How does a small protein grip a helical surface where aromatic and aliphatic side chains lie among positively charged arginines? That is the problem posed by this site on a nuclear transport factor 2 family protein from Pseudonocardiaceae.

The target, possibly one domain of the full protein: MHPYAAGIAAHDIERTIGMLAPDVVLHSPILASYRFRGAPDVASVLSAAAAVVHEPEVVADFGDDDRRLVGIRATVGARPIEITHLLRLDESDQVSEIRLFVRPLPGLAALLAGLGPRLAARHSWARATITRFATRPIAAIAPFYDRVATRLVTR

The starting design, an 87-residue minibinder: RRRREREARREVREIEREADRRRRKLRREFWRVYRRLLRRLRDGDGDGDAARRFRRELTAAFARFFAKFVKLNARFFRRVLRVARAA

Co-folded model of the target and the binder:
């Protein structure tokens, strides 16, 4: 098991963060064009995610010297979630790029509602509060979209 | 200043609890309708019109739920913005 994945599986986010290159870039599964840059900022995001993502289980861990794919099954609140980390490793075996992919929609919305306010709180209580009220309705309605969409697009 | 912040945080928590209650009520109302529509679909199994009626009625029920949900959350969001700005 790669050390990055082992840190996640053990709920030891410091181990995972220790793998980050100084110039690491993280691509959010939610924000379309914004990229988190630099080890301090990326570490902050991963730490906030670790606070809301529960019972992580590594279900895929494969790749080579310069690219790795780590698949995680977990929960956010009561919502099952699958998170894929597509990693690029540099010459020092540090993680230089992370792309996150998340399914299904109710789990992603729960992640947004948990993670968004935590990241906003780094700036102010007001930003955290605004973010909470902006994101919680999304998390509350996403399961209904999932249920209704299922009935409309399947047999 | 510190007192004002504590009062704002307390007020926001009360708004949040109320918003949660009202969202739960809307969700329960939708699930009641959804379960009723499912029962009718199952009772009409094998009837091509039953499936079309189900989809039409489900879409209408969700549209009504969605409209109420958006209106409710916009109201609470505006209240929170007023409180957050005053602090």
């Amino acid at each position: 098991m790669h050390p990055y994945a082992a840190g996640i599986a053990a709920h030891d986010i410091e181990r995972t963060i220790g793998m980050l290159a100084p110039d690491v870039v993280l691509h959010s599964p939610i924000l379309a064009s914004y990229r988190f840059r630099g080890a301090p900022d990326v570490a902050s995001v991963l730490s906030a995610a670790a606070a809301v993502v529960h019972e992580p289980e590594v279900v895929a861990d494969f790749g080579d010297d310069d690219r790795r794919l780590v698949g995680i099954r977990a929960t956010v609140g009561a919502r099952p979630i699958e998170i894929t980390h597509l990693l690029r490793l540099d010459e020092s075996d540090q993680v230089s790029e992370i792309r996150l992919f998340v399914r299904p929609l109710p789990g992603l919305a729960a992640l947004l509602a948990g993670l968004g306010p935590r990241l906003a709180a780094r700036h102010s209580w007001a930003r955290a509060t605004i973010t909470r009220f902006a994101t919680r309705p999304i998390a509350a309605i996403a399961p209904f979209y999932d249920r209704v969409a299922t009935r409309l697009v399947t047999r | 200043r510190r007192r004002r912040e504590r009062e704002a945080r307390r007020e926001v928590r009360e708004i949040e609890r109320e918003a949660d209650r009202r969202r739960r009520k809307l969700r329960r109302e939708f699930w009641r309708v959804y379960r009723r529509l499912l029962r009718r679909l199952r009772d009409g199994d094998g009837d091509g019109d039953a499936a079309r009626r189900f989809r039409r009625e489900l879409t209408a029920a969700f549209a009504r739920f969605f409209a109420k949900f958006v209106k409710l959350n916009a109201r609470f969001f505006r209240r929170v913005l007023r409180v957050a700005r005053a602090a």

Two binder helices lie along the target from W125 to L152, covering F133, I141 and F144 and passing R132, R136, R147 and R151. Every structure here is computed, and every outcome is inferred from those models without any measurement. Each trial is made on the best design so far and compared with it.

## Trial 1: position 87

Q: What does A87->Y do at the binder's C-terminus?

A: It is predicted to be neutral. A87 only grazes the target's W125, whereas tyrosine packs against it, and the binder's A84 also comes into contact with W125. The added packing brings no clear benefit, perhaps because a terminal loop is too mobile to anchor anything. The substitution is not kept.

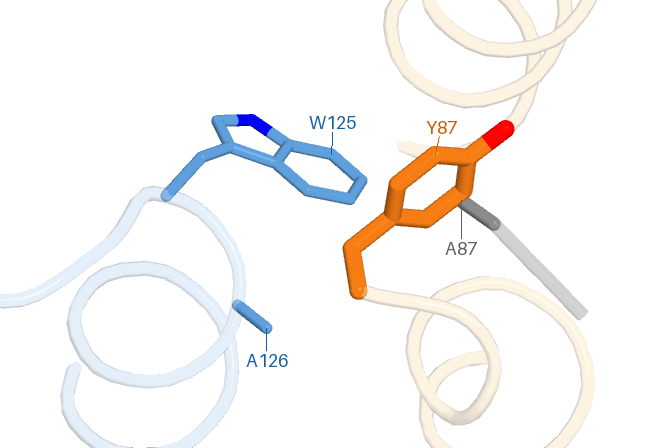
A87->Y near target W125 and A126, with the old binder laid onto the new pose, the old side chain gray, the new one orange and target residues blue. Dashes in these pictures mark polar contacts in a single prediction; a bond that most other predictions lack is treated as absent in the text.

## Trial 2: positions 30 and 31

Q: How does the binder fare with F30->K and W31->I together in helix 1?

A: It ranks worse. Both original rings rest on the target's F144, and W31 also lies against R147. The variant cannot be placed with confidence, so its contacts are unknown. Losing aromatic cover over F144 is a plausible cause, though the effects of the two substitutions cannot be separated.

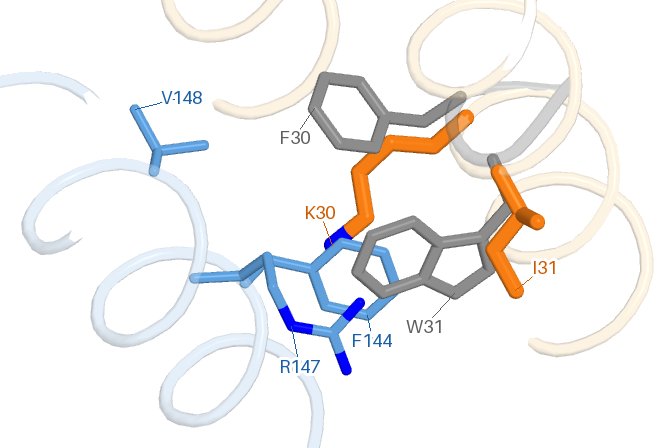
F30->K and W31->I near target F144, R147 and V148, with the variant laid onto the earlier design's pose.

## Trial 3: position 9

Q: What follows from R9->F, early in helix 1?

A: The variant underperforms in silico. R9 lies against the target's W125, and with phenylalanine the model finds no reliable arrangement for the complex. Pairing two aromatics may look attractive, but this end of the site may suit a flexible side chain whose polar tip can face water.

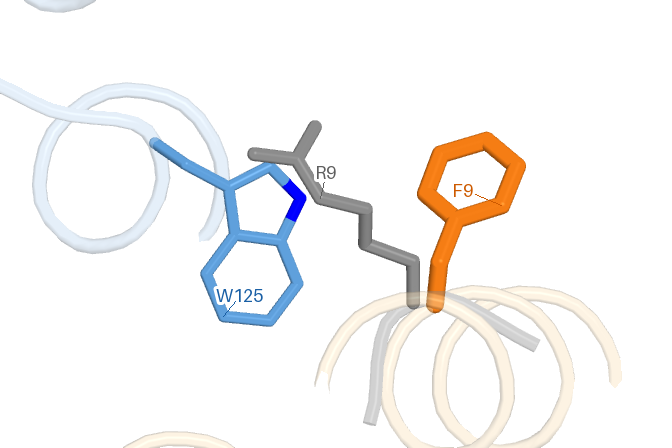
R9->F beside target W125.

## Trial 4: position 27

Q: What is the effect of R27->T in helix 1?

A: It is predicted to be deleterious. The binder's long R27 packs against the target's F144, and the threonine variant's placement is uncertain. Threonine is short and branches at its beta carbon, so it probably loses that reach while also being less suited to a helix.

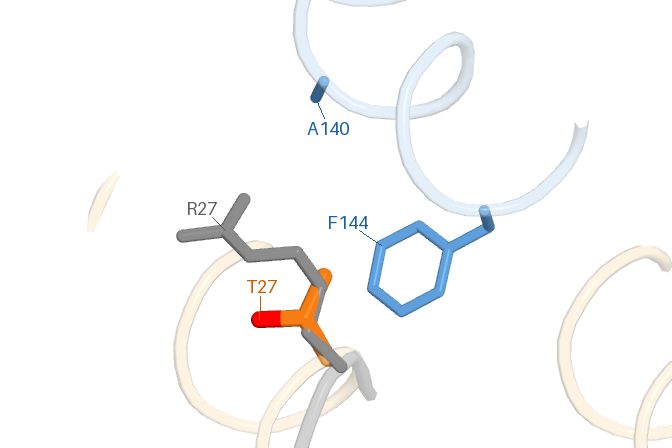
R27->T near target A140 and F144.

## Trial 5: positions 9 and 55

Q: What happens when R9->L in helix 1 is combined with R55->W in helix 2?

A: The design is less likely to bind, by the model. The two arginines touch opposite ends of the site, R9 at the target's W125 and R55 at L152. With both replaced by hydrophobic residues, no dependable pose emerges. Either substitution, or both, could be responsible.

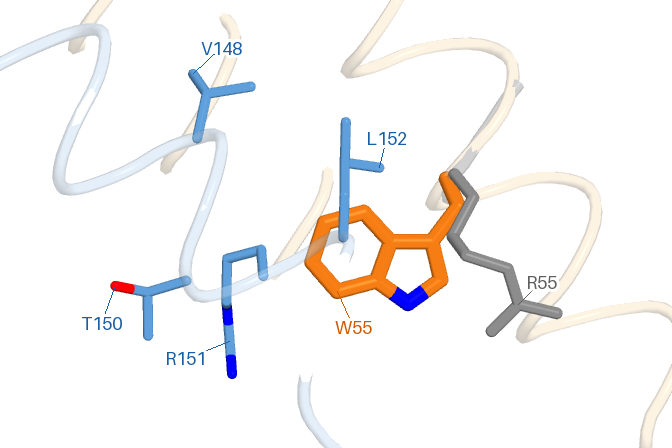
R55->W near target V148, T150, R151 and L152, with the variant laid onto the earlier design's pose.

## Trial 6: positions 38 and 80

Q: How do L38->E in helix 1 and V80->A in helix 2 affect the design?

A: Together they rank better. L38 scarcely reaches the target's R151, but glutamate forms a salt bridge with it. Alanine at 80 keeps valine's contact with target F133, and the binder's A8 gains packing against W125.

The new charge pair is an appealing explanation, but alanine also favors helices and may let this one settle differently. Neither is tested alone, so the credit stays with the pair. Both are carried forward in the best design so far.

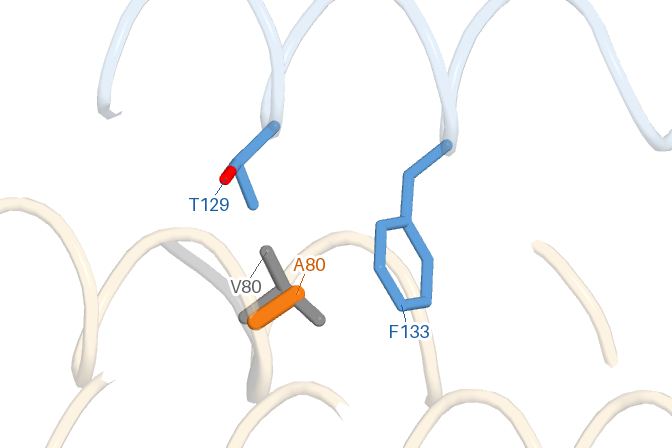
V80->A near target T129 and F133.

## Trial 7: position 27

Q: How does R27->I compare with the arginine?

A: It ranks far worse. Arginine packs against the target's F144, while the isoleucine variant yields no trustworthy complex. Isoleucine is more hydrophobic than threonine but shares its beta branch and limited reach. Together the two results suggest that a long, flexible side chain matters more here than hydrophobicity.

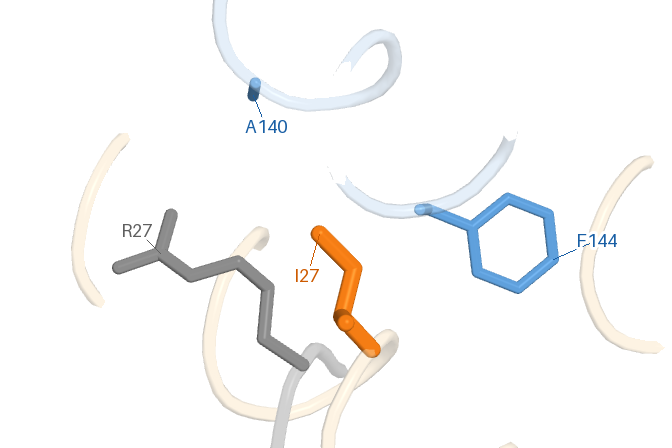
R27->I near target A140 and F144.

## Trial 8: position 55

Q: What does R55->N do in helix 2?

A: It is predicted to be strongly deleterious. The binder's R55 rests on the target's L152, and the model cannot settle on a pose with asparagine. Arginine offers a stretch of nonpolar carbons ending in a charge, and the much shorter, neutral asparagine may be unable to stand in for either part.

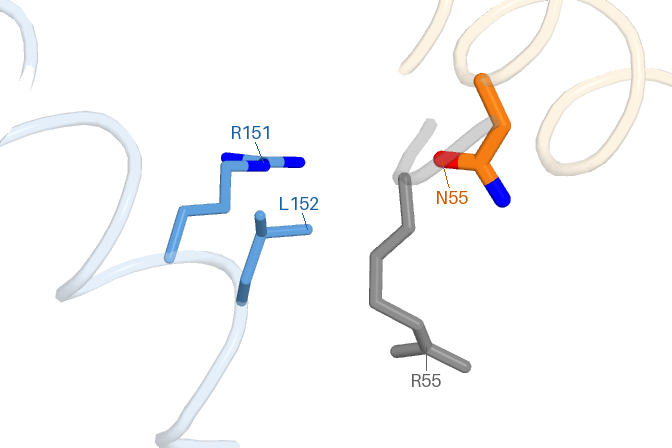
R55->N near target R151 and L152.

## Trial 9: position 55

Q: And what does R55->L do at the same place?

A: It underperforms in silico by a wide margin. Leucine might seem a natural partner for the target's L152, yet the docking again becomes uncertain, leaving no contacts to interpret. Asparagine, leucine and the tryptophan of trial 5 all lack arginine's combination of length, flexibility and charge, which may be what this position needs.

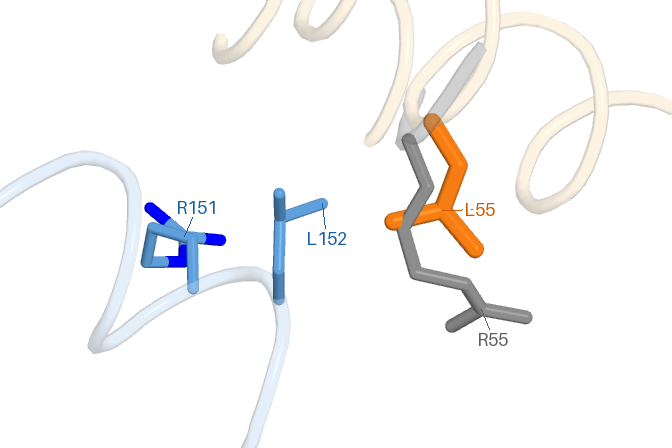
R55->L near target R151 and L152, with the variant laid onto the earlier design's pose.

## Trial 10: position 9

Q: What is the result of R9->Q?

A: The ranking is about the same. Glutamine packs against the target's W125 as arginine does, so a positive charge seems unnecessary. Both have flexible chains with polar ends, unlike the phenylalanine and leucine tried earlier. With no clear gain, the best design so far retains R9.

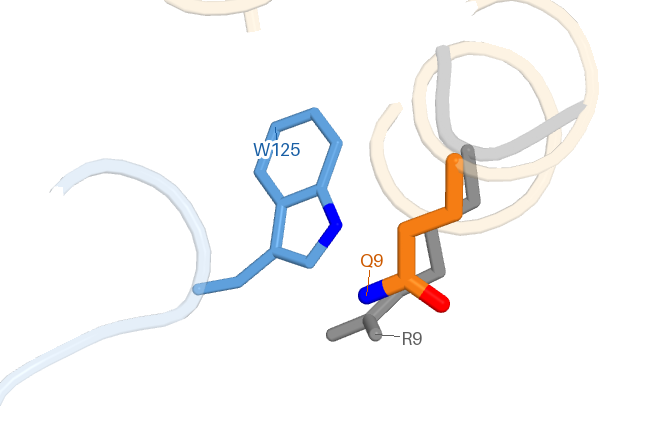
R9->Q beside target W125.

## Trial 11: positions 9 and 73

Q: What happens when R9->Q is paired with N73->H in helix 2?

A: The binder is far less likely to bind, by the model. Beforehand R9 contacts the target's W125 and N73 sits against P137, but afterwards the pose is too uncertain to read. Since R9->Q alone is neutral in the same design, the evidence points to N73->H, at least in this combination. Histidine's ring may be too bulky beside the proline.

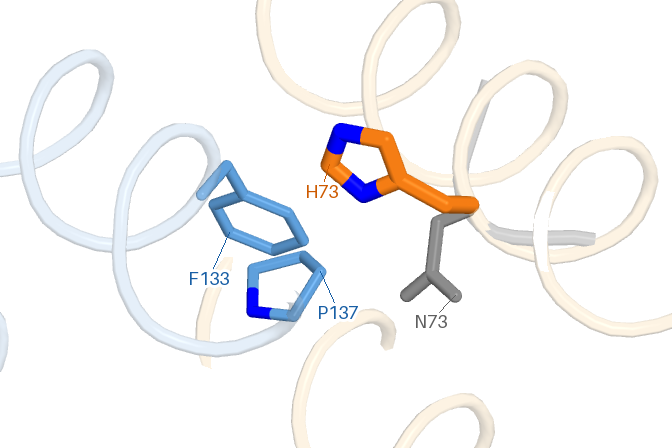
N73->H near target F133 and P137.

## Trial 12: position 34

Q: How does Y34->E in helix 1 change the prediction?

A: The variant ranks worse. Tyrosine packs against the target's R147 and R151 and hydrogen-bonds to R151. Glutamate trades all this for a salt bridge to R147, and the binder's F65 also loses contact with target F144. A charge pair apparently cannot make up for a ring that supplies both packing and a hydrogen bond, so Y34 stays.

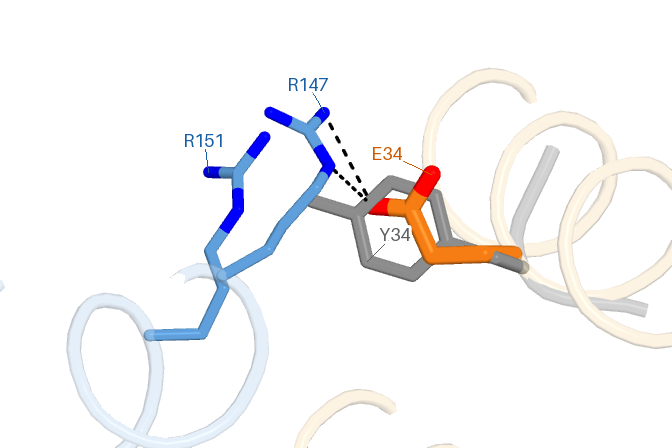
Y34->E near target R147 and R151.

## Trial 13: position 66

Q: What comes of F66->H in helix 2?

A: It is predicted to be beneficial. In the best design so far, F66 packs against the target's I141. Histidine instead lies against Y145 and hydrogen-bonds to it. The gain plausibly comes from keeping a flat ring while adding a polar partner for the tyrosine, with the binder's F65 and F69 available to cover I141. H66 is carried forward.

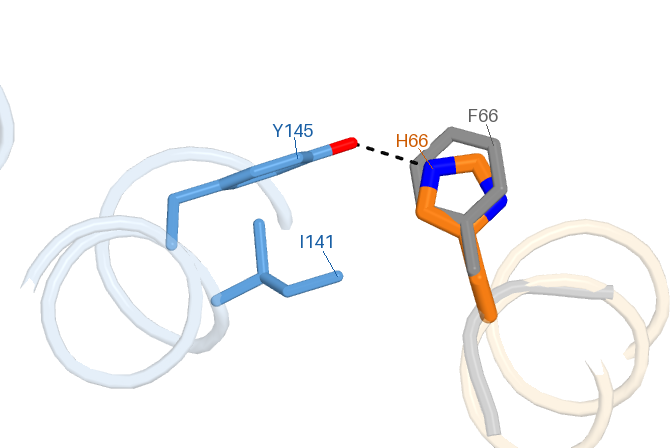
F66->H near target I141 and Y145.

## Trial 14: position 23

Q: What does the charge reversal R23->D do in helix 1?

A: It outperforms the best design so far in silico. R23 only brushes the target's R136, P137 and A140, and it puts a positive charge near another arginine. Aspartate forms a salt bridge with R136, and the binder's F76 gains packing against target F133. Turning a likely repulsion into an attraction is a reasonable explanation, and D23 is kept.

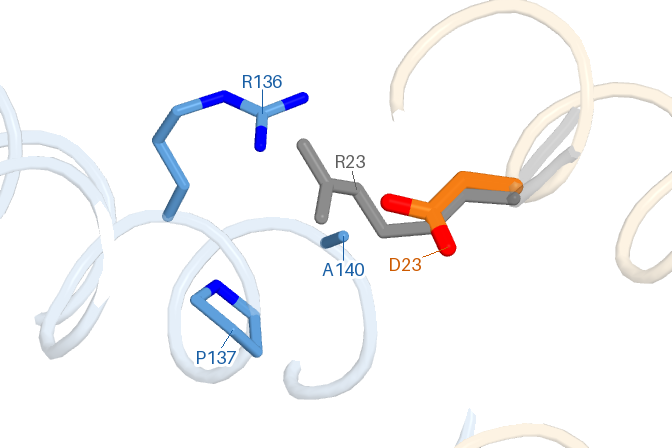
R23->D near target R136, P137 and A140.

## Trial 15: position 23

Q: How does D23->H fare at that position?

A: It ranks far worse. The salt bridge to the target's R136 disappears, and histidine makes only glancing contact with A140. Of arginine, aspartate and histidine, only the acid pairs with R136, which suggests that negative charge is what helps here. D23 remains.

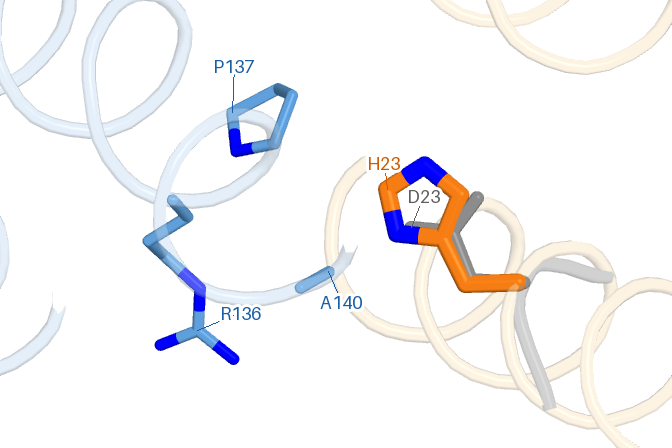
D23->H near target R136, P137 and A140.

## What the target wants

The overall best design, from trial 14, carries R23->D, L38->E, F66->H and V80->A. It ranks far better than the start, and its interface is predicted with confidence.

Its sequence: RRRREREARREVREIEREADRRDRKLRREFWRVYRRLERRLRDGDGDGDAARRFRRELTAAFARFHAKFVKLNARFFRRALRVARAA

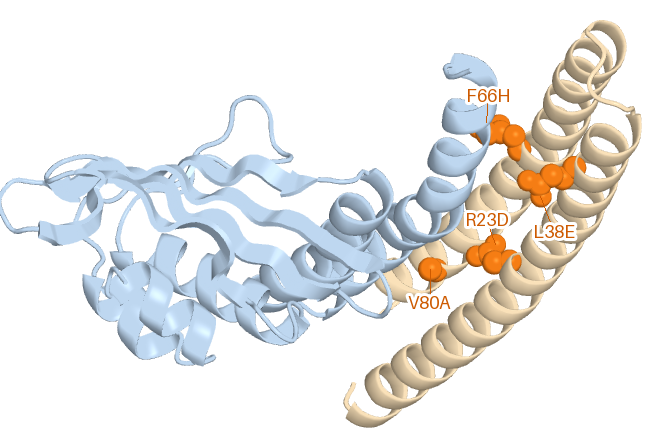
The whole final complex, with the target pale blue, the binder pale orange and the side chains that differ from the start as orange spheres.

The predictions favor a hydrophobic, largely aromatic center. Binder F30, W31, F62 and F65 surround target F144, F69 covers P137, A140 and I141, and V12, I15, F76, F77 and A80 gather around F133. Of these, only positions 30, 31 and 80 are varied, so the others' roles rest on modelled contacts alone.

Around that center, the models favor polar groups matched to their neighbors. Binder E16 pairs with target R132, D20 and D23 with R136, and E38 with R151, while H66 offers Y145 a ring that can hydrogen-bond. The acids that accompany gains replace residues that made little contact. Position 34, already well packed, does better as tyrosine.

The predictions also favor arginine at binder positions 27 and 55, a flexible polar residue such as arginine or glutamine at 9, and asparagine over histidine at 73. They argue against removing the rings at 30 and 31 together, putting a beta-branched residue at 27, giving up the acid at 23, or making positions 9 and 55 hydrophobic merely because their partners on the target are.